# Swapping side chains between an antibody and EpsJ

An arginine projects from a helix of the putative glycosyltransferase EpsJ, from Bacillota, offering a binder both a positive charge and a long flank to lean on. It sat amid the largely helical site covered by the antibody Fv described here. All structures and binding outcomes below are computational predictions, and none comes from an assay.

Target sequence, possibly a single domain of the protein: MDDLISVIIPCFNVEKYINRCLESVLRQTYQRLEIILVDDGSTDCTGSICDRYSKENEKIKVIHKENGGASSARNLGMMHATGKYIGFVDSDDWISDDFYSYLYELMITYNADIAECGYRLMDTCKSTIVCSEEINILNNSGLWTISSG

Starting antibody: VH: DVQLQESGPSLVKPSQTLSLTCSVTGDSVTSNSWSWIRKFPGNRLEYMGFVKSSGSTEYNPSLKSRISITRDTSKNQYYLDLNSVTTEDTATYYCANGSLEYWGQGTLVTVSA VL: DIVLTQSPATLSVTPGNSVSLSCRASQSISTFLHWYQQKSHESPRLLIKYVSVSMSGIPSRFSGSGSGTDFTLSINSVETEDFGMYFCQQNKDDPQTFGGGTKLEIK

Numbering runs sequentially along each chain and follows no antibody scheme. Antibody residues are marked HC (heavy chain) or LC (light chain), and unmarked residues belong to the target.

At the start, that arginine, Arg52, lay against LC Phe32, hydrogen-bonded to the backbone of LC Asn91 and formed a salt bridge with LC Asp94. The light chain also covered Asn19, Arg20 and Glu23, while the heavy chain held Lys55 and Glu58. Each mutant was compared with the working design, meaning the best one so far.

## The polar contacts at target Glu58 and Asn19

Our model suggested that HC S53Y severely hindered recognition of the target. HC Ser53, in CDR-H2, had nestled against target Glu58 and hydrogen-bonded to it. With tyrosine there, the antibody could not be placed reliably. Both side chains carry a hydroxyl, but tyrosine holds it beyond a large ring, probably too far out for such a close contact.

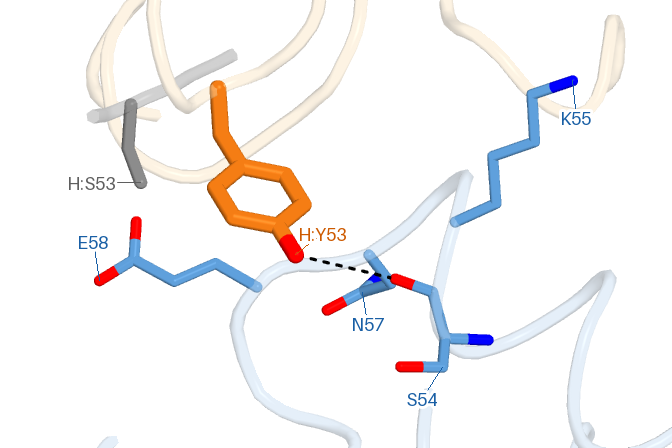
HC S53Y near target Lys55, Asn57 and Glu58, with the old side chain in gray, the new one in orange and target residues in blue. The close-ups each come from a single predicted structure, whose polar contacts are dashed; the text goes by what most predictions agree on, which may be fewer bonds.

The LC T31N mutant was weighed against the working design, and its predicted binding was judged better. In CDR-L1, threonine had only grazed Asn19 and Ile49, whereas asparagine hydrogen-bonded to Asn19. Its amide reaches a little farther than threonine's hydroxyl, which may have closed the gap. The swap was kept.

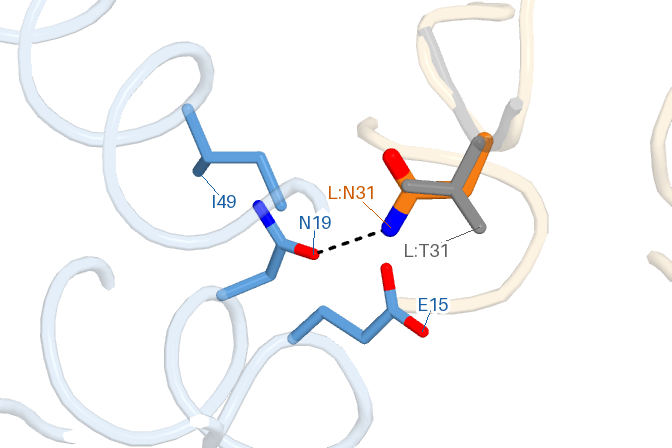
LC T31N beside target Glu15, Asn19 and Ile49.

The modelled grip of HC S31N + HC G98R + LC N31V + LC V53E was far looser than before. No dependable pose emerged. HC Ser31 and HC Gly98 had merely brushed Glu58 and Glu56, respectively. Valine at LC 31 could not supply the side-chain hydrogen bond to Asn19, and LC V53E put an acid where valine had rested on the acidic Glu23. Either could have hurt, as could the bulky arginine, but their effects were not separable.

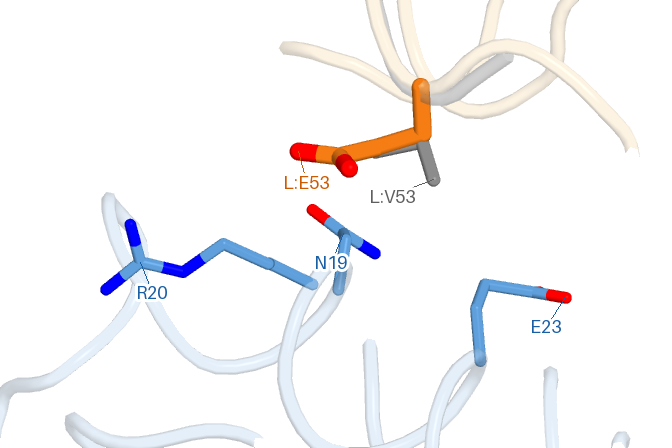
LC V53E, overlaid on the earlier pose, with target Asn19, Arg20 and Glu23.

With HC S33N + HC E58M + HC S99I + LC D94G, binding dropped steeply, per the model. HC Ser33 had hydrogen-bonded to target Glu58, and HC Ser99 had skimmed Glu56 and Asn57. HC Glu58 had formed a salt bridge with Lys55, as had LC Asp94 with both Arg52 and Lys55. Removing the acids that faced this basic patch is a plausible cause, though the mutant gave no trustworthy structure to check.

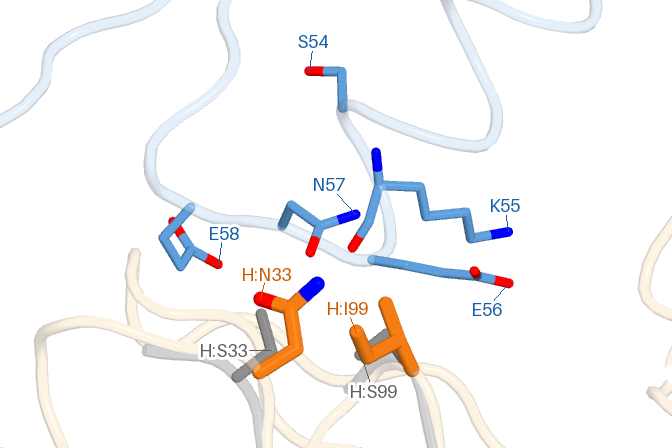
HC S33N + HC S99I, overlaid on the earlier pose, with target Ser54 through Glu58.

## CDR-H3 and target Glu56

The model suggested that HC G98A enhanced recognition. Glycine had hardly reached Glu56, while alanine's methyl group settled against it. The methyl probably filled a small gap and may also have steadied the loop. This swap joined LC T31N in the working design.

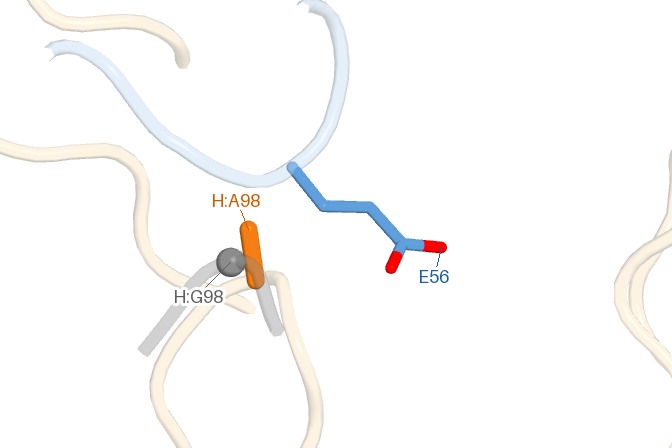
HC G98A beside target Glu56.

Set against that design, HC A98K was judged far worse in predicted binding. Alanine's contact with Glu56 gave way to a complex with no clear arrangement. Lysine beside glutamate looks attractive on paper, but opposite charges help only if the side chain fits, and this one may have been too long for the space.

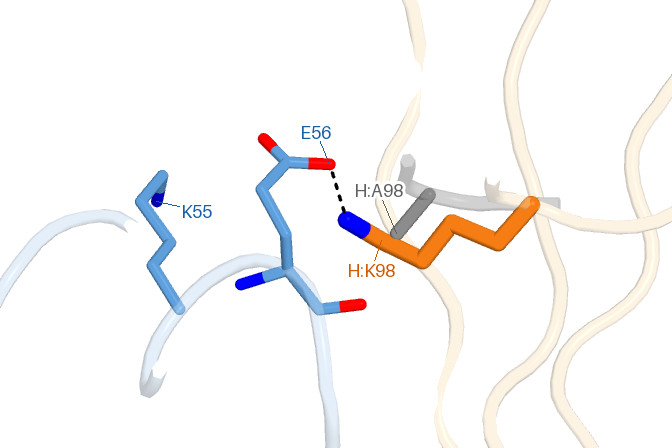
HC A98K near target Lys55 and Glu56.

The computed grip of HC S99G was looser than before. Serine had lightly touched Glu56 and Asn57, and glycine kept only the faint contact with Glu56. So small a difference hardly explains the result, although glycine may have made CDR-H3 more flexible. Serine stayed.

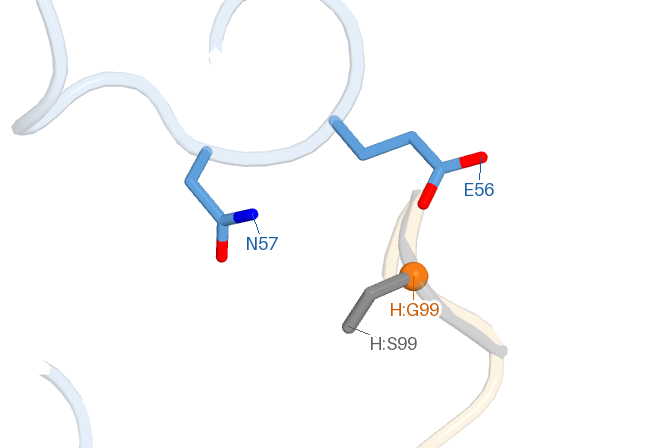
HC S99G with target Glu56 and Asn57.

## The light chain across the helices

When LC V53L was tried, binding held about steady, per the model. At this CDR-L2 position, leucine lay against Asn19 and Glu23 just as valine had. The site seemed to accept either aliphatic side chain without rewarding the extra carbon, and the working design retained valine.

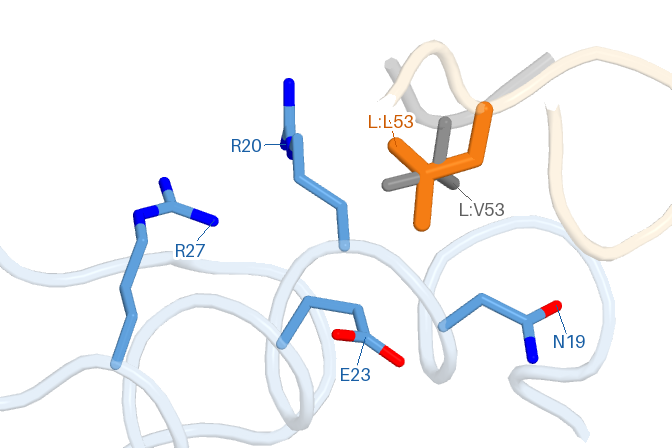
LC V53L among target Asn19, Arg20, Glu23 and Arg27.

Our model indicated that HC S33Y + LC F32Y + LC Y50A greatly hindered recognition. HC Ser33 had hydrogen-bonded to target Glu58, LC Phe32 had covered Ser48, Ile49 and Arg52, and LC Tyr50 had leaned on Asn19 and Tyr53. The mutant added bulk at the first two positions and removed a ring at the third. It yielded no credible pose, and no single swap could be blamed.

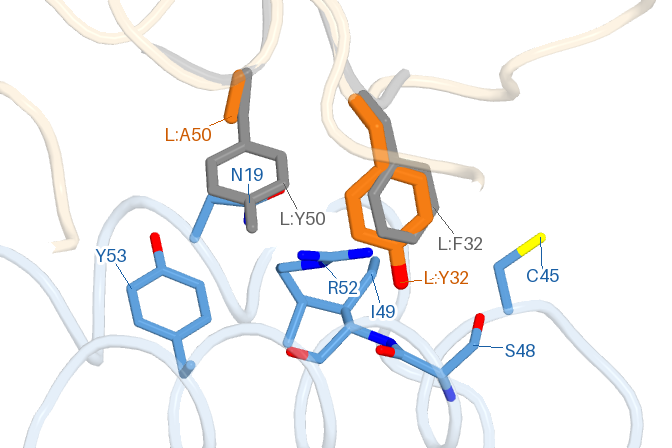
LC F32Y + LC Y50A, overlaid on the earlier pose, with target Asn19, Ser48, Ile49, Arg52 and Tyr53.

LC F32N was compared with the working design, and its predicted binding was judged far worse. The phenyl ring had spread over Ser48, Ile49 and Arg52, and without it the antibody found no convincing placement. A short, polar amide is presumably a poor substitute for a broad nonpolar face against isoleucine and the flank of arginine.

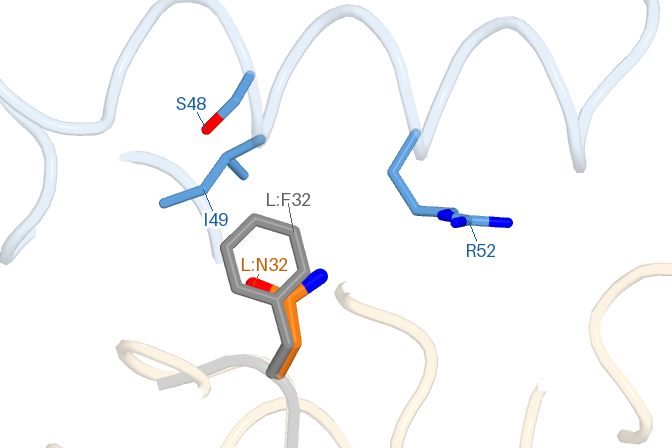
LC F32N facing target Ser48, Ile49 and Arg52.

## CDR-H2 and CDR-L1

The predicted grip of HC K52H + HC S53N + HC E58T was much looser than before. HC Lys52 had only skirted target Glu58, but HC Ser53 had hydrogen-bonded to it through both backbone and side chain. Threonine, being neutral, could not replace the salt bridge from HC Glu58 to Lys55. Disrupting this polar network probably mattered, though the mutant's structure was too uncertain to show how.

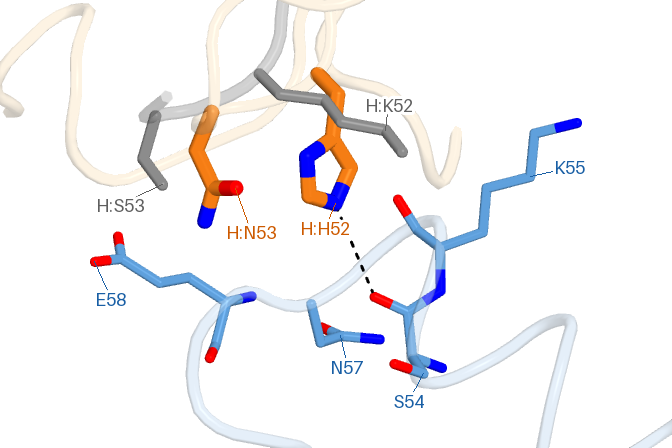
HC K52H + HC S53N near target Lys55, Asn57 and Glu58.

With LC F32M, modelled binding dropped. Methionine preserved the packing against Ile49 and Arg52 but lost Ser48, while nearby LC Ser30 came to rest on Cys45. A flexible nonpolar chain apparently did part of the ring's job, which would explain a milder loss than with asparagine. Phenylalanine remained.

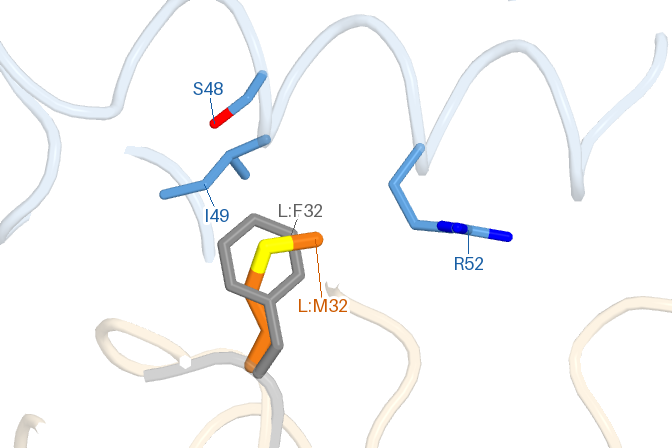
LC F32M facing target Ser48, Ile49 and Arg52.

## Both chains, from target Glu15 to Glu58

The model suggested that HC F50L + HC K52I + LC S30G + LC V53P strongly hindered recognition. HC Phe50 had pressed against Lys55, while HC Lys52 and LC Ser30 had grazed Glu58 and Cys45. None of their replacements held a stable contact. Proline at LC 53 only brushed Lys16 and Asn19, giving up valine's packing.

The damage spread to unchanged residues: HC Ser33 and the HC Ser53 backbone lost their hydrogen bonds to target Glu58, LC Asn31 lost its bond to Asn19, and HC Glu101 came near the like-charged Glu23. New light-chain packing on Cys45 and Ile49 evidently did not compensate.

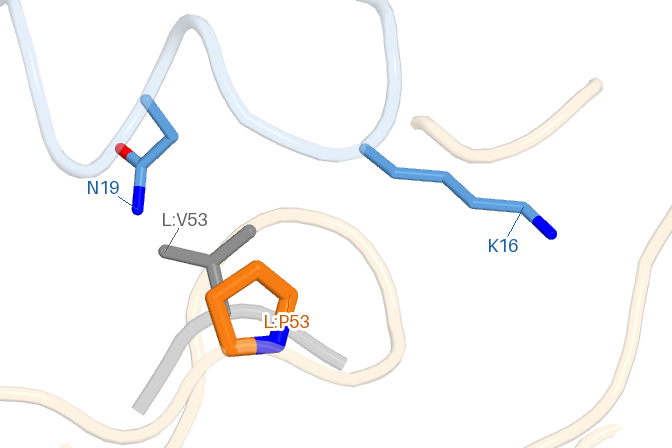
LC V53P with target Lys16 and Asn19, the earlier antibody overlaid on the mutant's pose.

Against the working design, HC S31H + HC F50D + HC A98H + LC K92W was judged far worse in computed binding. Some local changes looked helpful. HC His98 hydrogen-bonded to Glu56, and LC Trp92 covered Ile49 and Arg52, with a backbone hydrogen bond to an arginine that lysine had scarcely touched. HC His31, like serine, only grazed Glu58.

However, HC Asp50 lost phenylalanine's contact with Lys55, and the pose shifted. HC Ser53 lost its packing and backbone bond to Glu58, and LC Phe32 traded Ser48 for Tyr53. Local gains can apparently be outweighed when the rest of an interface moves.

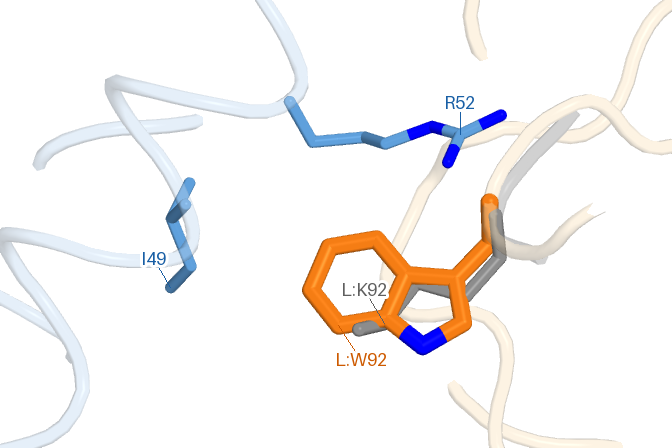
LC K92W with target Ile49 and Arg52, the earlier antibody overlaid on the mutant's pose.

The predicted grip of HC S99A + LC N31W + LC Y50G was tighter than before. LC Trp31 exchanged the hydrogen bond with Asn19 for one with Glu15 and lay across Glu15, Lys16 and Ile49. An indole suits such a mixed surface, since it combines a wide face with an NH donor. LC Gly50 surrendered tyrosine's packing on Asn19 and Tyr53, but the framework residue LC Lys49 now reached Tyr53 and formed a salt bridge with Glu56. LC Val53 picked up Arg20, and HC Ala99 stayed as peripheral as serine.

Removing one ring may have made room for the other, although no swap was tested alone. All three were carried forward.

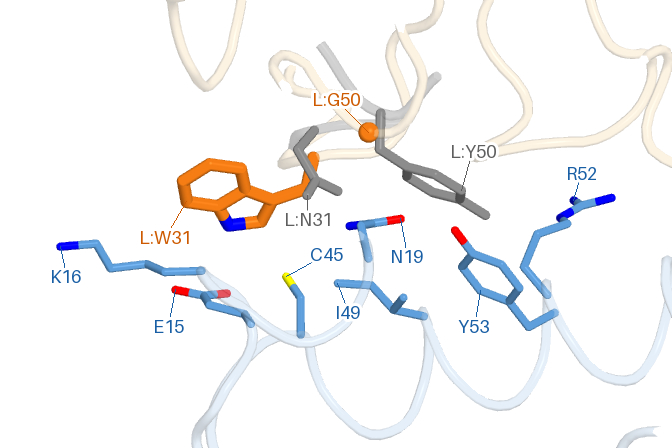
LC N31W + LC Y50G among target Glu15, Lys16, Asn19, Ile49 and Tyr53.

When HC A98N + HC A99S + LC V53L + LC Q96R was tried, binding rose, per the model. HC Asn98 kept alanine's packing on Glu56 and added a hydrogen bond to the Lys55 backbone. In CDR-L3, glutamine had scarcely reached Arg52 or Glu56, whereas LC Arg96 lay against Glu56 and formed a salt bridge with it, despite approaching the like-charged Arg52. LC Lys49 lost its own bridge to Glu56, and LC Trp31 gained contact with Cys45.

LC Leu53 and the restored HC Ser99 touched the same residues as their predecessors. The new bonds around Lys55 and Glu56 are therefore a plausible explanation, but the gain belongs to the set, which was kept whole.

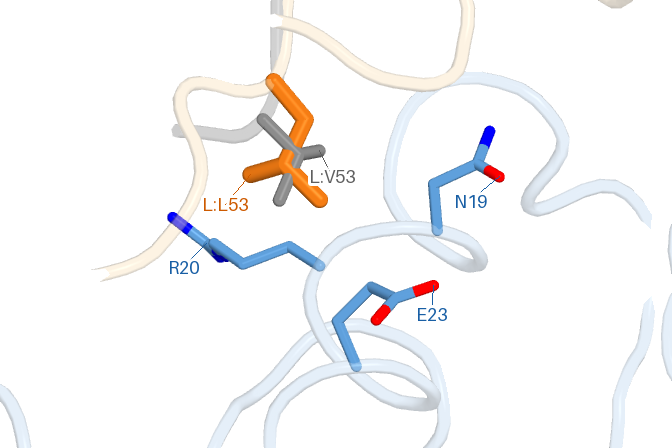
LC V53L beside target Asn19, Arg20 and Glu23.

## The whole interface

That mutant was the best overall, with predicted binding far better than at the start and a confidently modelled interface. Its net changes were HC G98N + LC T31W + LC Y50G + LC V53L + LC Q96R.

Final antibody: VH: DVQLQESGPSLVKPSQTLSLTCSVTGDSVTSNSWSWIRKFPGNRLEYMGFVKSSGSTEYNPSLKSRISITRDTSKNQYYLDLNSVTTEDTATYYCANNSLEYWGQGTLVTVSA VL: DIVLTQSPATLSVTPGNSVSLSCRASQSISWFLHWYQQKSHESPRLLIKGVSLSMSGIPSRFSGSGSGTDFTLSINSVETEDFGMYFCQQNKDDPRTFGGGTKLEIK

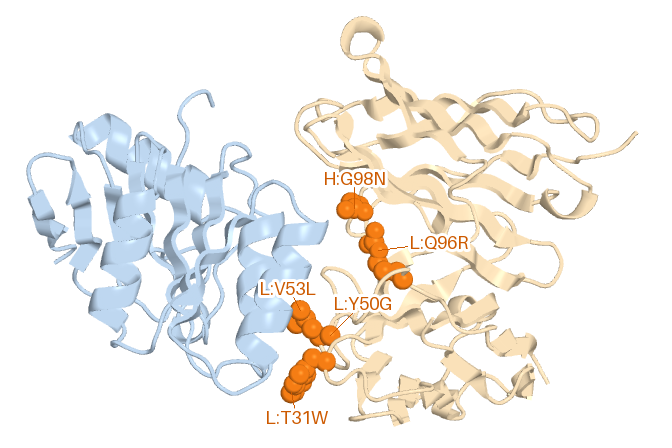
The final complex, with the target in pale blue, the antibody in pale orange and side chains that differ from the start as orange spheres.

For this target, the predictions favored phenylalanine at LC 32 over Ser48, Ile49 and Arg52, and a small hydrogen-bonding serine at HC 53 against Glu58. Single swaps supported both, along with alanine over glycine at HC 98 and either valine or leucine at LC 53.

Combined swaps gave less direct support for keeping HC Ser33 beside Glu58, HC Phe50 on Lys55, and the acids HC Glu58 and LC Asp94 opposite the Arg52 and Lys55 patch. They also favored tryptophan at LC 31 together with glycine at LC 50, and a compact asparagine at HC 98 together with arginine at LC 96 around Glu56. LC Asn91 and LC Lys49 contacted Arg52 and Glu23, respectively, but were never varied.

The predictions argued against a bulky ring at HC 53, a long basic chain at HC 98, glycine at HC 99 and loss of the ring at LC 32, above all to a small polar side chain.